Biochemist: The target is small ribosomal subunit protein bS20 from Thermodesulfobacteriota: MPQHKSAEKELRQSERRRLRNRTFKSRVKTEIKKFLSLLENNDLDAAERQLRVAQSLLQKGVSKGIFHKNKAGNKISELFSKLNQAKIKTSVQTVAEA

The starting antibody Fv is: VH: QVQLQQSGPRLVRPSQTLSLTCAISGDSVSSSSAAWSWIRQSPSRGLEWLGRTLWFYGWDNKYAVSVESRITVNPDTSRNQFTLQLNSVTPEDTALYYCARAPGAFYLGGYFDYWGQGTLVTVSS VL: QSALTQPASVSGSPGQSITISCTGTSSDDDDYDYVHWYQQHPDKAPKVLLYEDSKRASGVSSRFSGSKSGNTASLTISGLQAEDQADYHCQSSLWSGIVVFGGGTKLTVL

Predicted complex (target, then binder):
């Protein structure tokens, strides 16, 4: 029954990949949440550094086959758009008060 | 204690616009820590999320693909409420409509901790 | 679009344990996030029971527990009581932020 033994090995490997991918996805979500919290607190310098961390993880997930590149790219673009919106609002507010 | 109070008409004619309002007490529609959604329920489709608005350095709206060409969710900060507008309704839009709050998870999804009382909207001629 | 599949109905006698499943149709583009569970009595809005797969909402009995394995989340109700007779809904979100509900499960307490 060689197909049965090969199928059992494939199942074990598939389960390990699923757990690793789930753990990696959870880490990515945690780092995105940190970025959003820093933006909420208007800490733009820290938020930009944290966005680079999240970006790096999303891109790493693409190369590991955990994320489709289009989905990861759309998420990265969305996060950068939020940072830019925050930078523009802060800049406009500073000029108006000066 | 957050409360969501719904209002709006219960009968709408086909091809017209369905418009519902959700008034918020105990929180702010412009709170950056919550998202504000419309969800409907029918026997044929069960619970169906329609869309949401949230405030985060500007209003950010997201809609279900099935209705995105016809739906608008509008916040109103002066009255602390948000509205649903669903254009060009058909009898298939007949449903019990709810508004709901999702705390804390505005980009990665979340759960709904407070719900309005529900408004049964019938679309018929 | 992606779907969450629940059994249409389940039944149990008082004191028994029952389990309601919620299975996601997976695709490479869209993985489901956490699964949340709602209880809905007739003529009432849904009320959150469990969030983030297994965390109980405030005031929810420890008779309600949740787990998730692979693409299947499970709600288990132990020590079944007459008041548990209700509809139960699972809900998750796609990576894109789109929210998805299961079709609902009617629990009958015999």
């Amino acid at each position: 029954m060689p197909q049965h033994k090969s199928a059992e090995k494939e199942l074990r490997q598939s389960e390990r990949r699923r757990l690793r991918n789930r753990t990696f996805k959870s880490r990515v979500k945690t780092e995105i949440k940190k970025f959003l919290s820093l933006l909420e607190n208007n800490d733009l310098d820290a938020a930009e550094r944290q966005l680079r961390v999240a970006q790096s993880l999303l891109q790493k997930g693409v190369s590991k086959g955990i994320f489709h590149k289009n989905k990861a790219g759309n998420k990265i673009s969305e996060l950068f758009s939020k940072l830019n919106q925050a930078k523009i609002k802060t800049s406009v507010q500073t000029v108006a008060e000066a | 204690q957050v409360q969501l109070q719904q209002s709006g008409p219960r009968l709408v004619r086909p091809s017209q616009t369905l418009s519902l309002t959700c008034a918020i007490s105990g929180d702010s529609v412009s709170s950056s820590s919550a998202a504000w959604s419309w969800i409907r329920q029918s026997p044929s489709r069960g619970l169906e999320w329609l869309g949401r608005t949230l405030w985060f350095y500007g209003w950010d709206n997201k809609y279900a693909v099935s209705v995105e060409s016809r739906i608008t969710v509008n916040p109103d900060t002066s009255r602390n409420q948000f509205t649903l507008q669903l254009n060009s309704v058909t009898p298939e839009d007949t449903a019990l409509y709810y508004c709901a709050r999702a705390p804390g998870a505005f980009y990665l999804g979340g759960y709904f901790d407070y719900w309005g009382q529900g408004t049964l909207v019938t679309v018929s001629s | 679009q992606s779907a969450l599949t629940q059994p249409a109905s389940v039944s149990g006698s008082p004191g028994q344990s029952i389990t309601i499943s919620c299975t996601g149709t997976s695709s490479d583009d869209d993985d489901y996030d956490y699964v949340h569970w709602y209880q809905q009595h007739p003529d009432k809005a849904p009320k959150v029971l469990l969030y983030e797969d297994s965390k109980r909402a405030s005031g929810v009995s420890s008779r309600f527990s949740g787990s998730k394995s692979g693409n299947t989340a499970s709600l288990t109700i132990s020590g079944l009581q007459a008041e548990d007779q209700a509809d139960y809904h699972c809900q998750s979100s796609l990576w894109s932020g789109i929210v998805v509900f299961g079709g609902g499960t009617k629990l009958t307490v015999l």

Structural biologist: Every structure and effect on binding here is a computed best guess, and none is measured.

Biochemist: Numbering sequentially along each chain, how would binding shift with light-chain Tyr34 to Glu and Trp95 to Phe? Tyr34 has no steady contact, while Trp95 rests against target Lys29, Phe67 and Lys71.

Structural biologist: It is predicted to strengthen, making this variant the parent. Glu34 forms a salt bridge with target Lys29, and Phe95 meets Leu58, Phe67 and Lys75, with a backbone hydrogen bond to Lys75. Charge pairing, the smaller ring's fit, or both could be responsible.

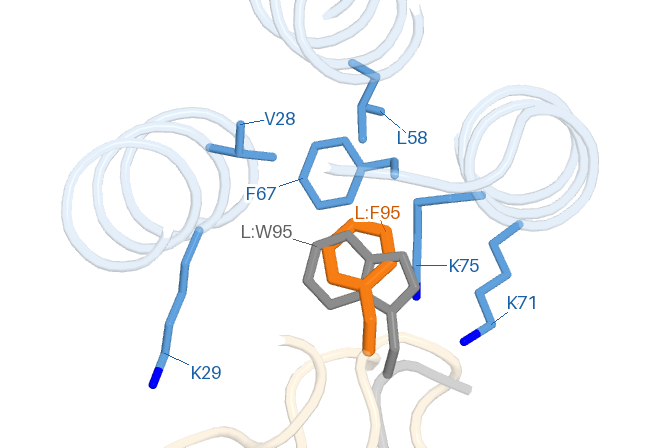
Light-chain Trp95 to Phe, with the old side chain gray, the new one orange, and target residues including Leu58, Phe67 and Lys75 blue. In every panel, a dashed line is a polar contact in that particular model; the description keeps to bonds found in a majority of the models.

Biochemist: Heavy-chain Phe106 touches target Leu36 and Lys82. Your verdict on changing it to Leu: tighter, looser or the same?

Structural biologist: Looser, by prediction, so the parent stays. Leu keeps only Leu36, and heavy-chain Phe56 and Tyr107 also lose contacts. The cost may lie in how these neighbours settle.

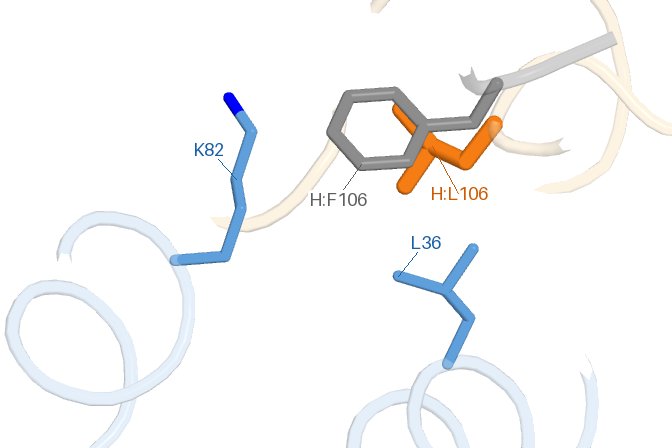
Heavy-chain Phe106 to Leu, beside target Leu36 and Lys82.

Biochemist: Would heavy-chain Phe106 to Met, at that same spot, bind more weakly or strongly than the parent?

Structural biologist: Neither; they are modelled as roughly equal, and Phe stays. Met has no steady contact, but heavy-chain Tyr107 gains a hydrogen bond to target Lys82, which may compensate.

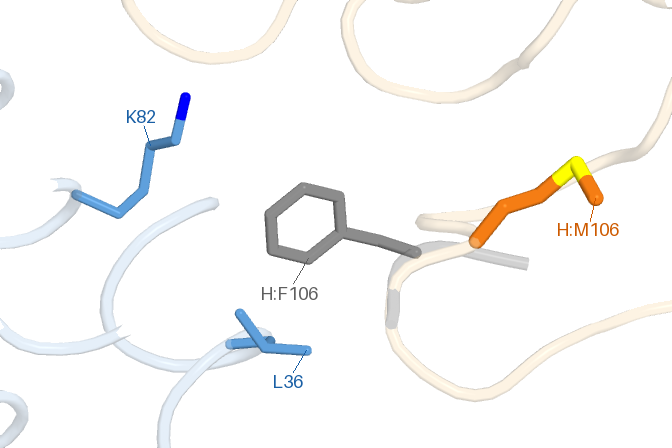
Heavy-chain Phe106 to Met, beside target Leu36 and Lys82.

Biochemist: Could heavy-chain Ala34 to Val with light-chain Ala57 to Pro cost some grip? Neither alanine steadily touches the target.

Structural biologist: No, the predicted grip tightens, and both changes carry forward. Neither new residue makes steady contact, so the effect is presumably indirect. Among other shifts, heavy-chain Tyr107 leaves target Glu78 for Lys29 and Ile32.

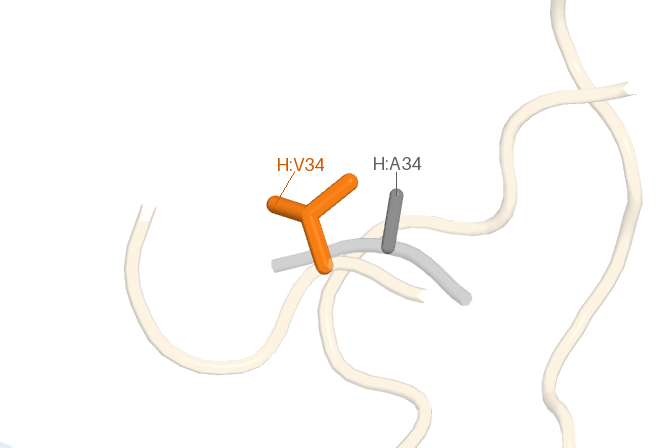
Heavy-chain Ala34 to Val, with no target residue near enough to draw.

Biochemist: Light-chain Phe95 still meets target Leu58, Phe67 and Lys75. If we change it back to Trp, do we lose affinity?

Structural biologist: Yes, computed affinity falls, so Phe remains. Trp keeps those partners and adds target Lys71, but lacks the backbone hydrogen bond to Lys75. The smaller ring probably lets that bond form.

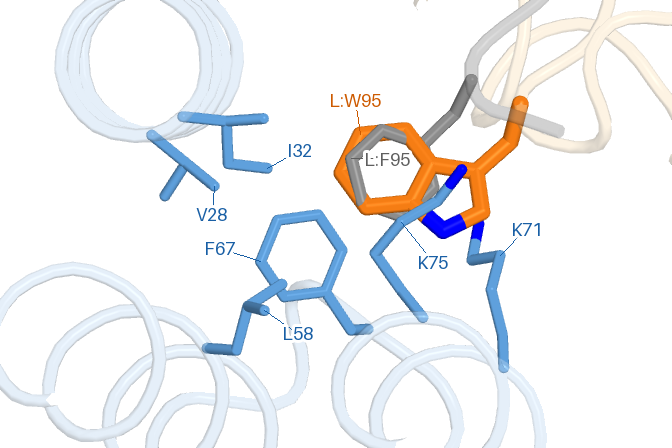
Light-chain Phe95 to Trp, among target Leu58, Phe67, Lys71 and Lys75.

Biochemist: Is binding better or worse after heavy-chain Ser33 to Lys and Phe56 to Asn? Ser33 hydrogen-bonds to target Glu40; Phe56 lies against Leu39, Glu40 and Lys82, with a backbone hydrogen bond to Lys82.

Structural biologist: Far worse, the prediction says. The variant cannot be placed reliably, so its contacts are unknown. Losing the aromatic surface or the small hydrogen-bonding serine could each matter.

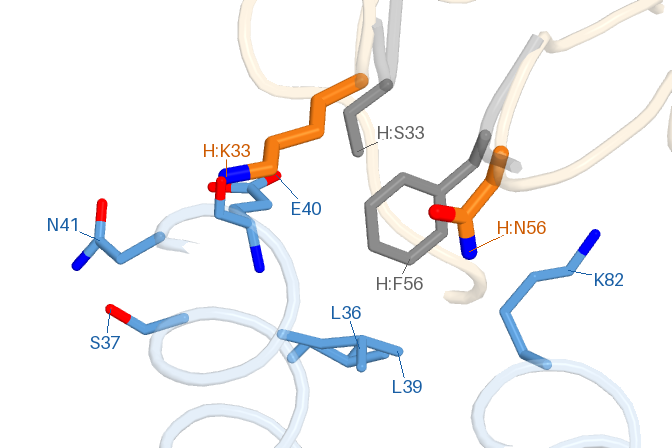
Heavy-chain Ser33 to Lys and Phe56 to Asn, overlaid on the parent's pose near target Leu39, Glu40 and Lys82.

Biochemist: How would binding shift with heavy-chain Phe56 to Tyr and Tyr57 to Val? Phe56 sits as before. Tyr57 hydrogen-bonds to target Asn42 and the Leu39 backbone, and touches Leu39, Gln85, Ala86 and Lys89.

Structural biologist: It is expected to weaken greatly. Tyr56 reaches only target Ala86, and Val57 only Ala86 and Lys89. The pair lets go of the Leu39 region, perhaps because valine cannot replace tyrosine's hydrogen bonds, though either change may contribute.

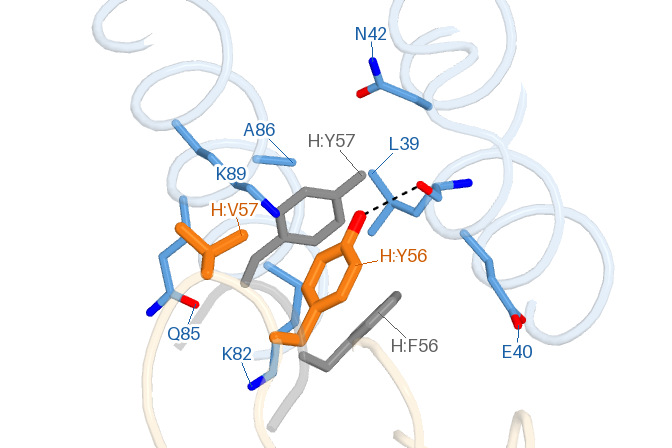
Heavy-chain Phe56 to Tyr and Tyr57 to Val, near target Leu39, Asn42, Ala86 and Lys89.

Biochemist: And your verdict on changing only heavy-chain Tyr57, to Asn?

Structural biologist: Much looser, as modelled. Asn only grazes target Gln85, Ala86 and Lys89, the hydrogen bonds disappear, and heavy-chain Phe56 loses Lys82. Polarity without tyrosine's reach and ring seems insufficient.

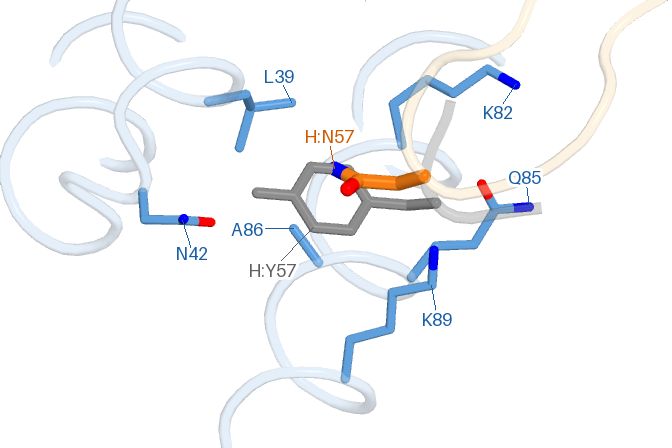
Heavy-chain Tyr57 to Asn, near target Leu39, Asn42, Gln85 and Lys89.

Biochemist: Would heavy-chain Asp60 to Asn with light-chain Asp30 to Trp be weaker or stronger? Asp60 pairs with target Lys82 but sits near the like-charged Glu78; Asp30 just brushes Lys25.

Structural biologist: Far weaker, by prediction. Asn60 scarcely reaches target Lys82 and Gln85. Trp30 lies against Lys25 and Phe67, while light-chain Asp31 loses its salt bridge to Lys25. The added packing probably cannot repay the lost charge pairs.

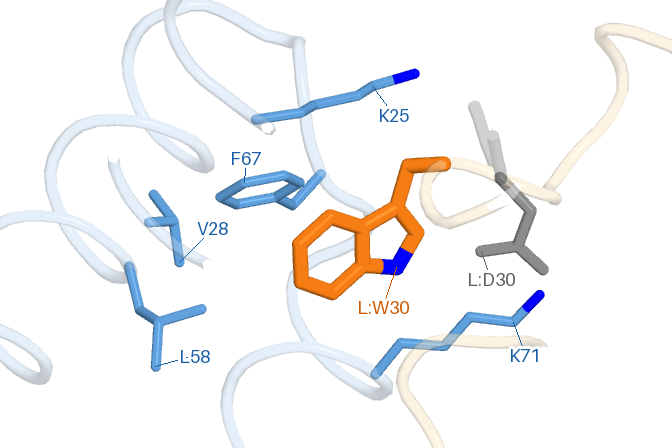
Light-chain Asp30 to Trp, near target Lys25, Phe67 and Lys71.

Biochemist: Heavy-chain Tyr107 lies across target Lys29, Ile32, Lys33, Leu36 and Lys75. Could changing it to Trp cost grip?

Structural biologist: Yes, the modelled grip loosens. Trp keeps target Leu36 and Lys75 and adds Leu79, but leaves Lys29, Ile32 and Lys33. It apparently fits that helical face less well.

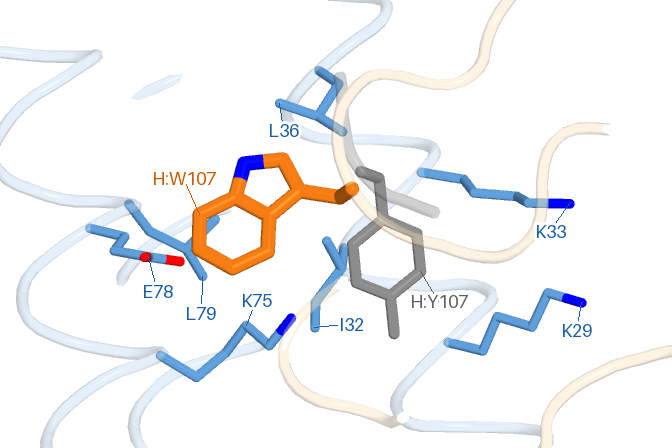
Heavy-chain Tyr107 to Trp, among target Ile32, Leu36, Lys75 and Leu79.

Biochemist: In the current parent, heavy-chain Phe106 touches target Leu36, Glu78 and Lys82. If we change it to Leu here, do we lose affinity?

Structural biologist: No, we gain predicted affinity, and this becomes the parent. Leu touches target Leu36, Glu40 and Lys82, and heavy-chain Asp60 is no longer close to Glu78, although heavy-chain Phe56 and Tyr57 give up some contact. The same change scored worse before heavy-chain Val34 and light-chain Pro57 arrived, so they may alter how this loop sits.

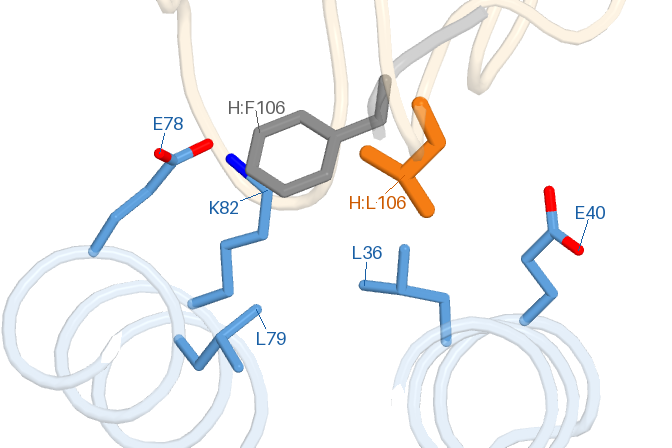
Heavy-chain Phe106 to Leu, near target Leu36, Glu40, Glu78 and Lys82.

Biochemist: Better or worse after heavy-chain Tyr57 to Arg and light-chain Phe95 to Gln? Tyr57 still hydrogen-bonds to target Leu39 and Asn42; Phe95 now touches Ile32, Leu58 and Lys75.

Structural biologist: Far worse, as computed, with no trustworthy placement to read contacts from. Both rings give way to flexible polar side chains, plausibly removing an anchor from each antibody chain.

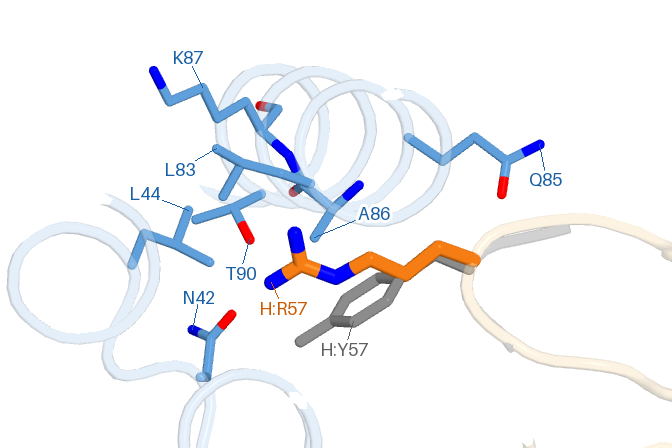
Heavy-chain Tyr57 to Arg, overlaid on the parent's pose near target Asn42, Gln85 and Ala86.

Biochemist: Light-chain Asp31 leans on target Lys25 and forms a salt bridge with it. How would binding shift with Asp31 to Tyr?

Structural biologist: It is predicted to weaken. Tyr finds no steady partner. Light-chain Glu34 gains a salt bridge to target Lys33, but that seemingly does not offset the lost pairing.

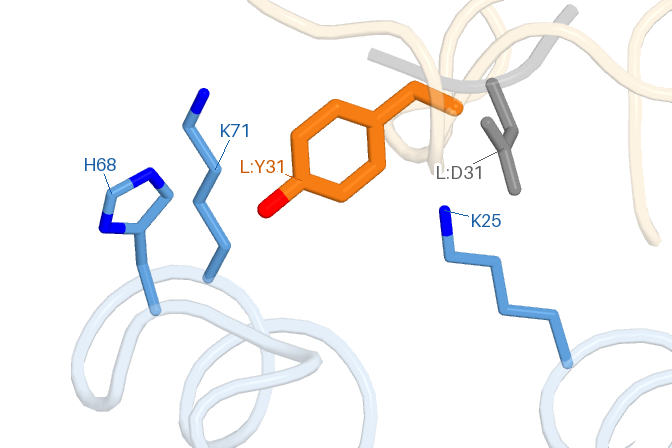
Light-chain Asp31 to Tyr, near target Lys25, His68 and Lys71.

Biochemist: Your verdict on heavy-chain Leu106 to Tyr with Tyr107 to Glu? Leu106 touches target Leu36, Glu40 and Lys82; Tyr107 covers Lys29, Ile32, Lys33 and Leu36.

Structural biologist: Looser, in the prediction. Tyr106 keeps only target Leu36, and Glu107 pairs with Lys75 but approaches Glu78. A salt bridge beside a like charge is probably poor compensation for the lost packing.

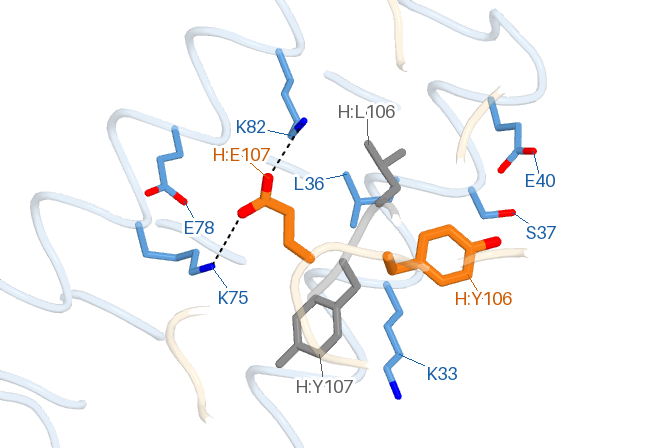
Heavy-chain Leu106 to Tyr and Tyr107 to Glu, near target Leu36, Lys75 and Glu78.

Biochemist: Would heavy-chain Tyr107 to Glu with Trp55 to Gln be weaker or stronger than the parent? Trp55 only skims target Lys89.

Structural biologist: Much weaker, as modelled. Gln55 has no steady contact. Glu107 again pairs with target Lys75 near Glu78, and touches Lys82, which heavy-chain Leu106 loses. Trp55 might support its loop's shape, but this variant does not isolate that.

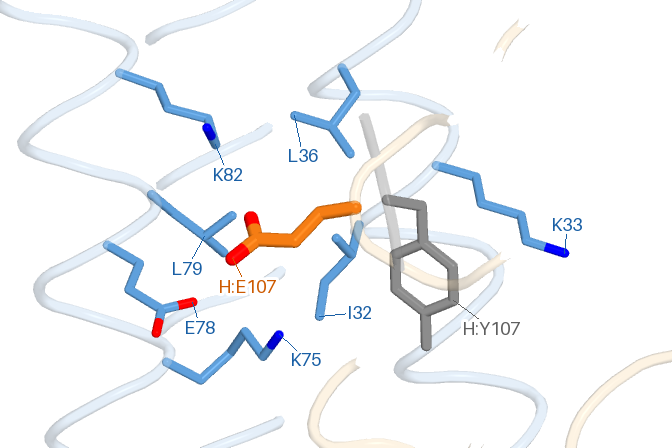
Heavy-chain Tyr107 to Glu, near target Lys75, Glu78 and Lys82.

Biochemist: Could light-chain Asp29 to His cost grip? Asp29 touches and hydrogen-bonds to target His68, and has a backbone hydrogen bond to Lys71.

Structural biologist: No, the expected grip stays about the same, and the parent keeps Asp. His hydrogen-bonds to the backbones of target Gly65 and Ile66 and touches Ile66, Phe67 and His68, apparently an even trade.

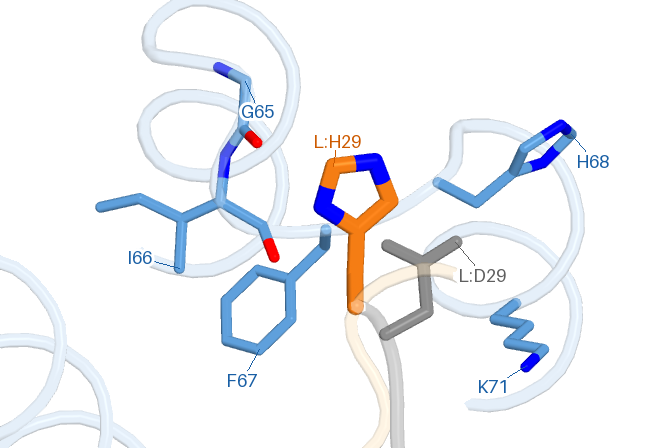
Light-chain Asp29 to His, beside target Gly65, Ile66, Phe67 and His68.

Biochemist: Better or worse after heavy-chain Tyr107 to Phe, which removes just the hydroxyl from the ring covering target Lys29, Ile32, Lys33 and Leu36?

Structural biologist: Far worse, by prediction. Phe keeps target Leu36 but moves to Glu78, Leu79 and Lys82, with a backbone hydrogen bond to Lys75. Heavy-chain Leu106 loses target Glu40 and Lys82, and heavy-chain Tyr57 loses its bond to Asn42. The hydroxyl may help orient the ring, though no hydrogen bond from it appears to explain this.

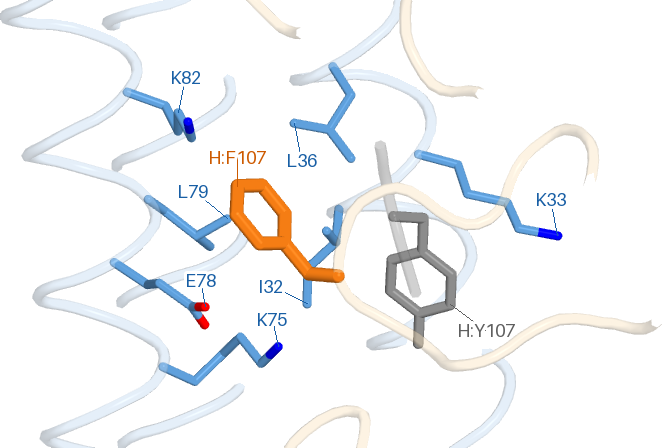
Heavy-chain Tyr107 to Phe, among target Ile32, Leu36, Glu78, Leu79 and Lys82.

Biochemist: Which design comes out best overall?

Structural biologist: The current parent, predicted to bind far better than the start, with a confidently modelled interface. It carries heavy-chain Ala34 to Val and Phe106 to Leu, plus light-chain Tyr34 to Glu, Ala57 to Pro and Trp95 to Phe: VH: QVQLQQSGPRLVRPSQTLSLTCAISGDSVSSSSVAWSWIRQSPSRGLEWLGRTLWFYGWDNKYAVSVESRITVNPDTSRNQFTLQLNSVTPEDTALYYCARAPGALYLGGYFDYWGQGTLVTVSS VL: QSALTQPASVSGSPGQSITISCTGTSSDDDDYDEVHWYQQHPDKAPKVLLYEDSKRPSGVSSRFSGSKSGNTASLTISGLQAEDQADYHCQSSLFSGIVVFGGGTKLTVL

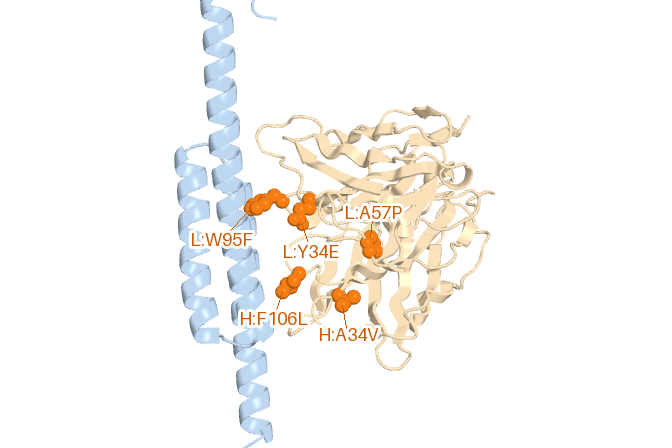
The whole final complex, with the target pale blue, the binder pale orange, and side chains differing from the start as orange spheres.

Biochemist: So what does this target want from a binder?

Structural biologist: The predictions favor well-fitted rings against its helices, flanked by acids facing its lysines. On the heavy chain, that means Phe56 against target Leu39 and Glu40, Tyr57 reaching Asn42 and the Leu39 backbone, and Tyr107 along the face from Lys29 to Leu36. Leu suits heavy-chain position 106, though only in the later background. Light-chain position 95 favors Phe over Trp beside target Leu58 and Lys75.

The favored charge pairs join light-chain Asp31 to target Lys25, light-chain Asp33 and Glu34 to Lys29, light-chain Asp30 to Lys71, and heavy-chain Asp60 to Lys82. Light-chain position 29 tolerates His. The predictions argue against trading the salt-bridging acids for bulky rings, shortening heavy-chain Tyr57, or replacing heavy-chain Tyr107, whether with an acid near target Glu78 or with another aromatic.